# Substitutions in a nanobody against a YafQ family toxin

A single aspartate is the only acidic residue in the site studied here, where it sits on a helix among aliphatic, polar and lysine side chains. The target was a YafQ family toxin from a type II toxin-antitoxin system of Levilactobacillus, and the binder was a nanobody (VHH). All structures and outcomes described here were computed, not measured.

Target sequence: MTKIKIRQTRTFKRELKTLGKQHYPVSLIADCIQAIVTKDNAKKARIHDHALQGQWQGFREFHPARLQKHHGHYDGWIVIYQIDQSILTLTLVTTGSHDVLRIKKKSSF

Starting nanobody: DVQLQESGGGLVQAGGSLRLSCAASGSIESMFVVGWWRQAPGKEREFVARIFLLGITDLADSVKGRFTISIDSAENTLALQMNRLKPEDTAVYYCFALDSTSYWGQGTQVTVSS

Residues are numbered sequentially along each chain, without an antibody numbering scheme. A script chose the substitutions and made each candidate from the template, meaning the best design so far.

## Candidate 1: L98A

Nanobody L98, in CDR3, was shortened to alanine. Its contacts were unknown because the starting design could not be placed reliably on the toxin. Predicted affinity was lower, and leucine stayed. The candidate could not be placed either, so no contacts explained the difference.

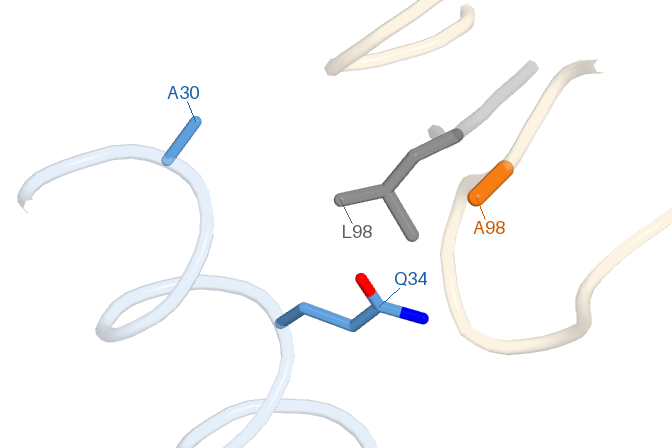
L98A near target A30 and Q34, with the old side chain in gray, the new one in orange and target residues in blue. Dashes in these pictures mark polar contacts in a single prediction; the text counts only contacts that most of the models share.

## Candidate 2: D99L

The next CDR3 residue, D99, also without assignable contacts, became leucine. The substitution was predicted to be helpful, and this candidate became the template. The nanobody now had a defined position, with L99 grazing target I4 and I6. A hydrocarbon side chain probably suited those isoleucines better than a carboxylate, which is costly to take out of water.

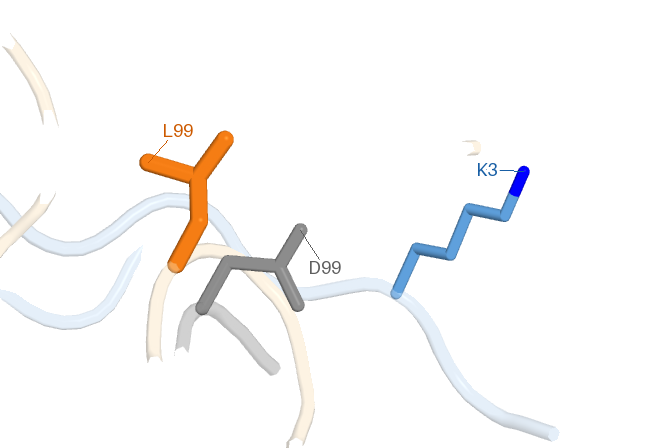
D99L, shown with target K3.

## Candidate 3: L54V and S102A

In CDR2, L54 lay against target K13 and became valine. In CDR3, S102 brushed target Q34 and T38 and became alanine. Predicted affinity was much lower, and neither substitution was kept. No reliable complex emerged. Valine may have fallen short of the lysine's hydrocarbon stem, or the serine hydroxyl may have mattered, but the two effects were not separated.

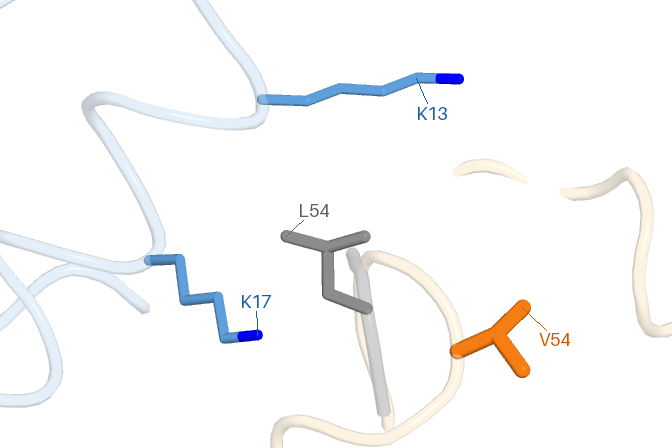
L54V laid onto the template's pose, with target K13 and K17.

## Candidate 4: F32L

Leucine replaced F32 in CDR1, whose ring rested on target I6, I33 and L92. This was predicted to be harmful, and the template was unchanged. The nanobody's placement became uncertain. Although leucine is also hydrophobic, it probably could not span this aliphatic patch as the broad ring did.

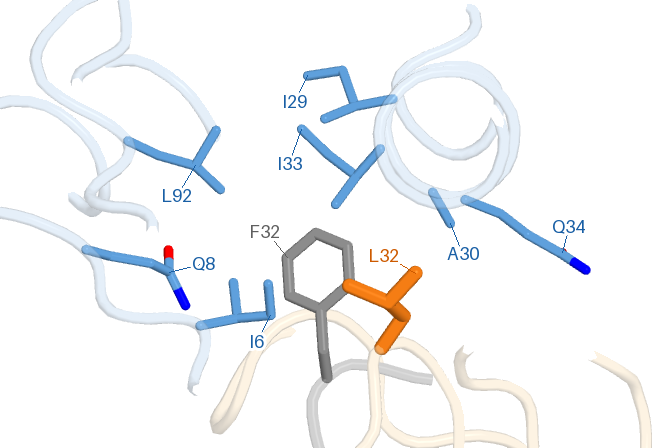
F32L among target I6, Q8, I29, A30, I33, Q34 and L92.

## Candidate 5: F52V

F52, in CDR2, covered target L16, V26, S27, I29 and A30 and was changed to valine. The candidate had lower predicted affinity and was set aside. Its contacts could not be assigned with confidence. A small branched side chain would likely leave part of this mostly nonpolar helical surface uncovered.

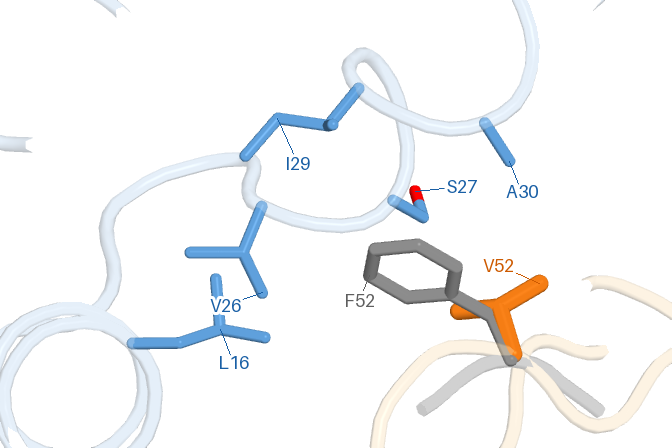
F52V with target L16, V26, S27, I29 and A30.

## Candidate 6: L98K and S100L

Within CDR3, lysine replaced L98, which contacted target I33 and Q34, and leucine replaced S100, which contacted target K3 and I4. The pair was predicted to be very harmful and was dropped. The model gave no dependable arrangement of the two chains. A charge beside target I33 and extra bulk at position 100 were both plausible causes.

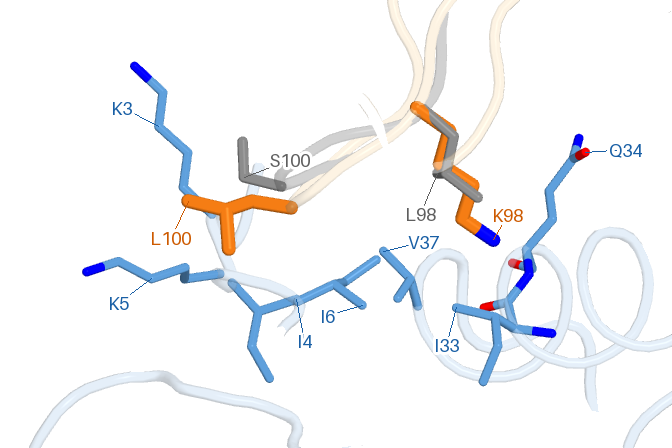
L98K and S100L laid onto the template's pose, with target K3, I4, K5, I6, I33, Q34 and V37.

## Candidate 7: L99N

L99 of CDR3, in light contact with target I4 and I6, became asparagine. Predicted affinity was lower, so leucine was retained. As with aspartate here, the nanobody had no well-defined position. Since asparagine is neutral, the earlier benefit of leucine probably involved its nonpolar character as well as any effect of removing a charge.

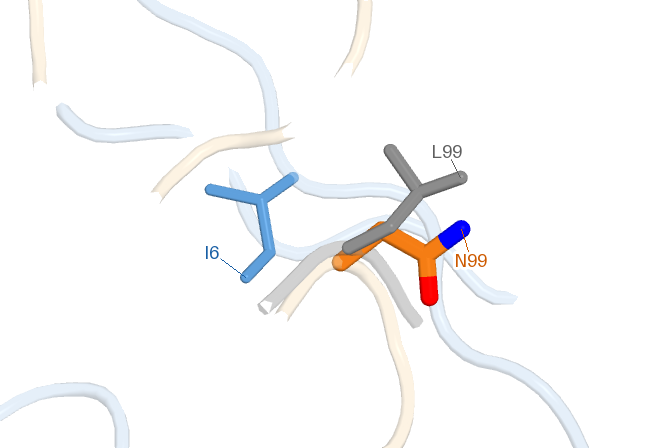
L99N beside target I6.

## Candidate 8: L53V and L99F

L53 in CDR2, which lay against target Q8 and L16, became valine, while L99 in CDR3, at the edge of target I4 and I6, became phenylalanine. Predicted affinity was much higher, and both substitutions entered the template.

V53 kept the contact with target L16 but gave up Q8, which nanobody F32 now reached. F99 still only grazed target I4 and I6, and nanobody S100 lost its packing against I4. The smaller valine may have let F32 settle more fully, or the new ring may have steadied CDR3. Neither substitution was tested alone, so the credit belongs to the pair.

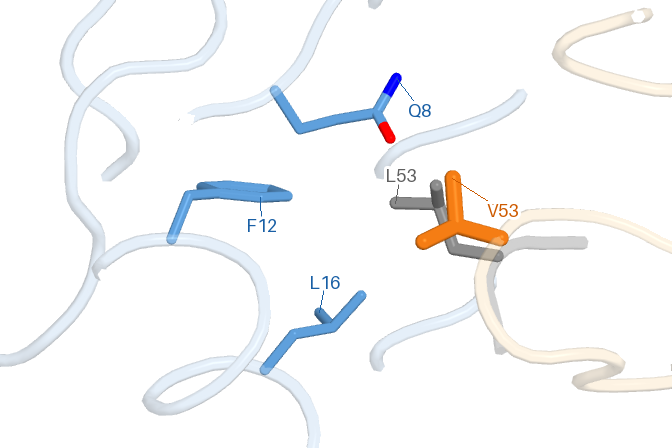
L53V with target Q8, F12 and L16.

## Candidate 9: F32L

Leucine again replaced CDR1 F32, which in this template contacted target I6, Q8, I33 and L92. The substitution was predicted to be very harmful, and phenylalanine stayed. Once more the complex was poorly defined. Losses in two backgrounds suggested that this patch favored the size and flat shape of the ring.

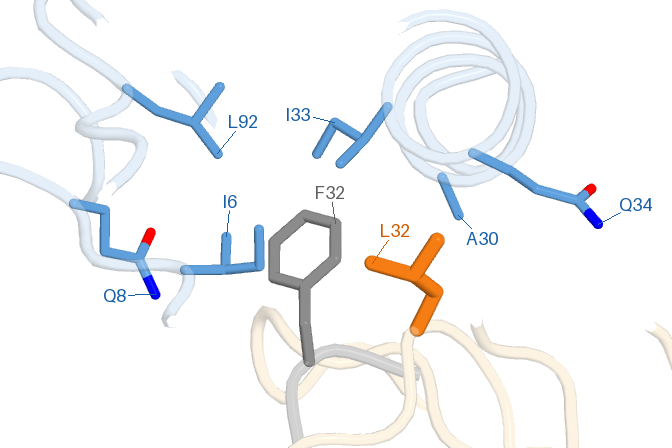
F32L with target I6, Q8, A30, I33, Q34 and L92.

## Candidate 10: M31E

M31, a CDR1 residue with no consistent contact to the toxin, became glutamate. Predicted affinity was much lower, and the template stood. The candidate could not be positioned reliably, and direct contacts did not explain the loss. One possibility is that the charge disturbed the loop that presents nanobody F32.

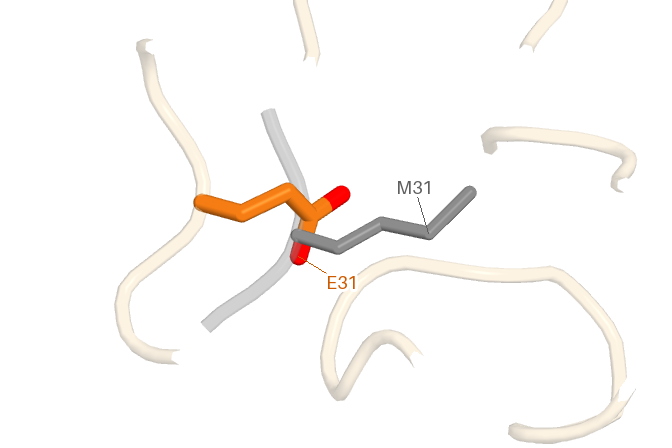
M31E, with no target residue close enough to be drawn.

## Candidate 11: S100W

S100 in CDR3 touched target K3 and shared a backbone-to-backbone hydrogen bond with target I4. Replacing it with tryptophan was predicted to be harmful, so serine remained. W100 spread across target K3, I4 and K5, but the hydrogen bond was absent. The bulky indole may have pushed the two backbones out of alignment, at a cost the added packing did not repay.

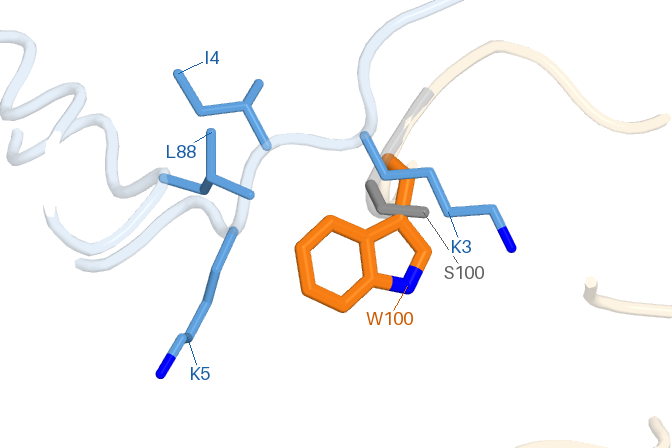
S100W with target K3, I4, K5 and L88.

## Candidate 12: R50G

Glycine replaced R50 in CDR2. The arginine had formed a salt bridge with target D31, the site's lone aspartate, donated a hydrogen bond to the backbone of target S27, and rested against S27 and A30. Without it, predicted affinity was much lower, and the candidate was discarded. No trustworthy placement remained. Glycine can supply none of those side-chain interactions, and its flexibility may have added to the loss.

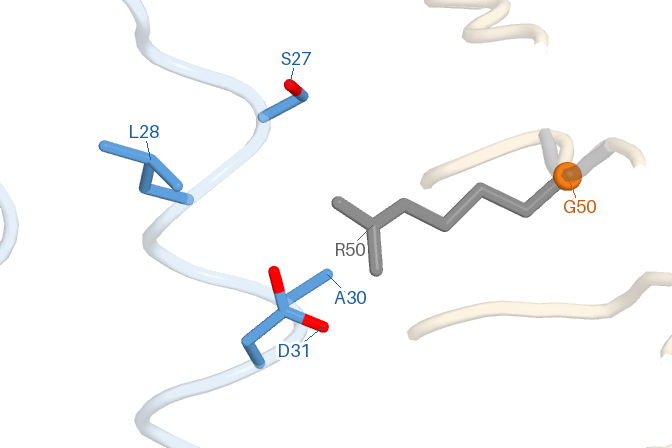
R50G laid onto the template's pose, with target S27, L28, A30 and D31.

## Candidate 13: S100T

CDR3 S100, beside target K3 and hydrogen-bonded to the I4 backbone, became threonine. This was predicted to be harmless, but it offered no clear gain and was not carried forward. T100 preserved both interactions and added packing against target I4. One extra methyl group was apparently small enough to leave the backbones paired.

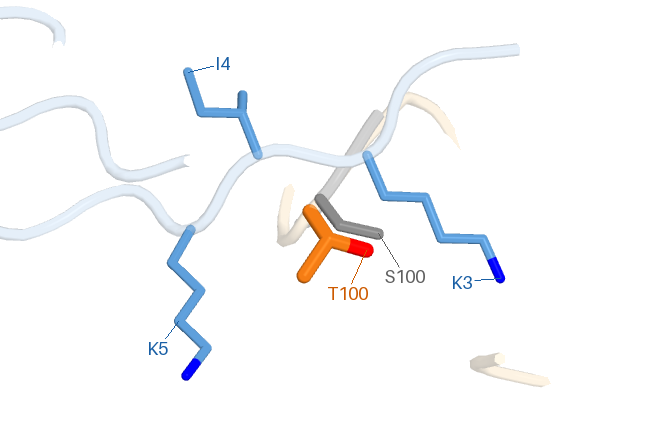
S100T alongside target K3, I4 and K5.

## Candidate 14: S102T

Threonine replaced S102 of CDR3, which made only glancing contact with target Q34 and T38. Predicted affinity was higher, and the candidate became the template. T102 sat more closely against both residues. Its methyl group probably filled a small gap along the target helix, while the retained hydroxyl suited the polar surroundings.

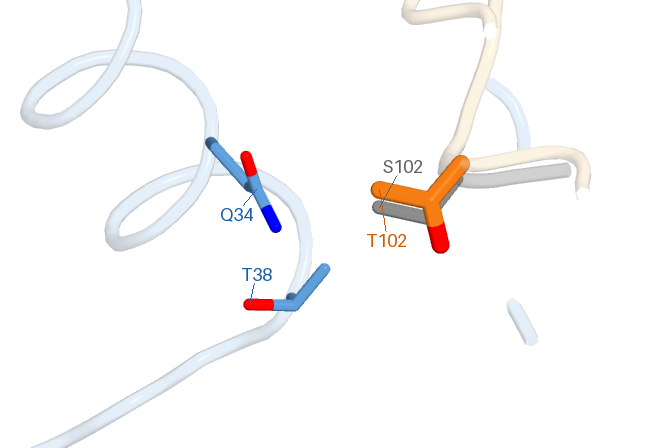
S102T with target Q34 and T38.

## Candidate 15: V53T

V53 in CDR2, now only skimming target Q8 and L16, became the similarly shaped threonine. Predicted affinity was about the same, and valine stayed. T53 lay against target Q8 and formed a hydrogen bond with it, while nanobody F52 picked up contact with target V26. The new bond may only have offset the cost of removing water from the hydroxyl.

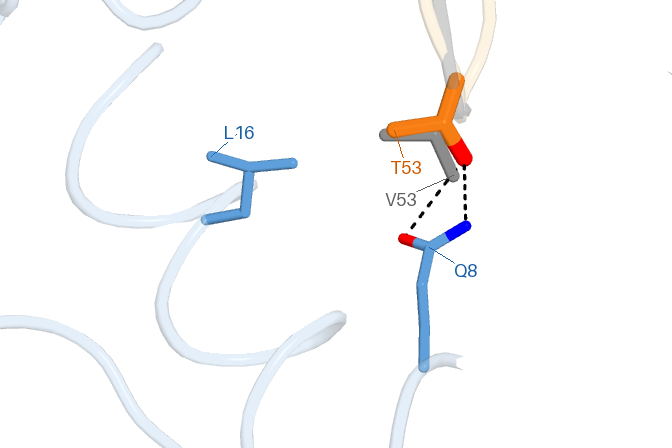
V53T near target Q8 and L16.

## Candidate 16: S100Q

Glutamine replaced CDR3 S100, which still touched target K3 and paired with the backbone of target I4. The candidate had much lower predicted affinity and was not kept. Its placement was too uncertain to give contacts. The position seemed to prefer a short hydroxyl-bearing residue, although size alone could not explain why the larger tryptophan had done less harm in the previous template.

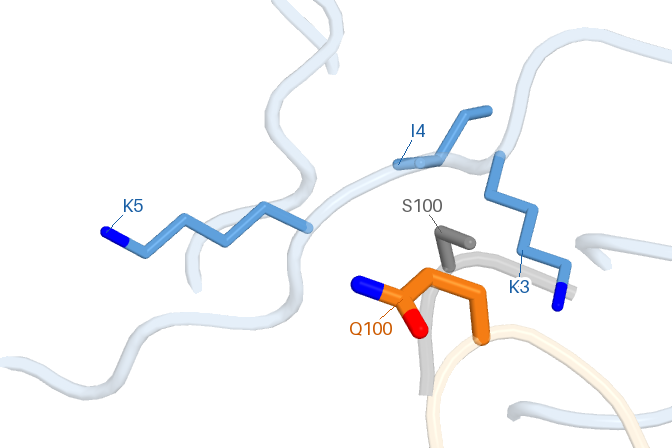
S100Q with target K3, I4 and K5.

## Candidate 17: F99L and S100Q

In CDR3, F99, lightly touching target I4 and I6, returned to leucine, and S100, with its contacts to target K3 and I4, again became glutamine. Together they were predicted to be very harmful, and the template was unchanged. The complex was again ill defined. S100Q had caused a large loss alone, so this result said little about leucine versus phenylalanine at position 99.

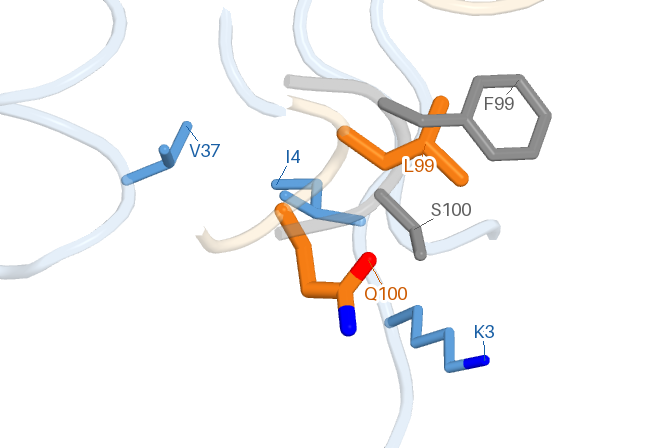
F99L and S100Q with target K3, I4 and V37.

## The final design

Candidate 14 was the best overall, differing from the start by L53V, D99F and S102T. Its predicted affinity was much higher than that of the starting nanobody, and its interface was modelled with moderate confidence.

Final nanobody: DVQLQESGGGLVQAGGSLRLSCAASGSIESMFVVGWWRQAPGKEREFVARIFVLGITDLADSVKGRFTISIDSAENTLALQMNRLKPEDTAVYYCFALFSTTYWGQGTQVTVSS

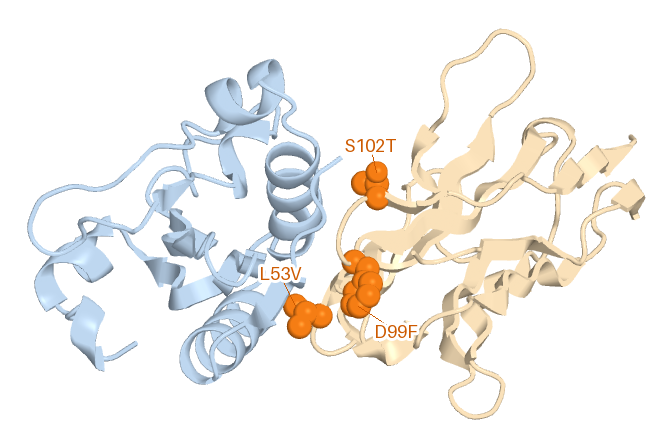
The whole final complex, with the target in pale blue, the nanobody in pale orange and the side chains that differ from the start as orange spheres.

## What the target wants from a binder

The predictions favor a hydrophobic center built on two nanobody rings: F32 against target I6, Q8, I33 and L92, and F52 against target L16, S27, I29 and A30. Nanobody L98 extends this center over target I6, I33 and Q34, while nanobody L54 and I56 flank target L16. Next to it, they favor arginine at position 50, pairing with target D31 and hydrogen-bonding to S27. The model also links nanobody D58 to target S27 and nanobody D1 to target K3, though these two positions, like I56, were never varied.

In CDR3, the predictions favor a nonpolar residue at 99, serine or threonine at 100 to preserve the backbone bond to target I4, and threonine at 102 against target Q34 and T38. Phenylalanine at 99 was favored in combination with valine at CDR2 position 53, where threonine served about equally well.

They disfavor shrinking F32, F52 or L98, removing the R50 side chain, placing aspartate or asparagine at 99, and putting a long or bulky residue at 100. Glutamate at 31 was also strongly disfavored, so a residue with no steady contact to the target cannot be assumed free to change.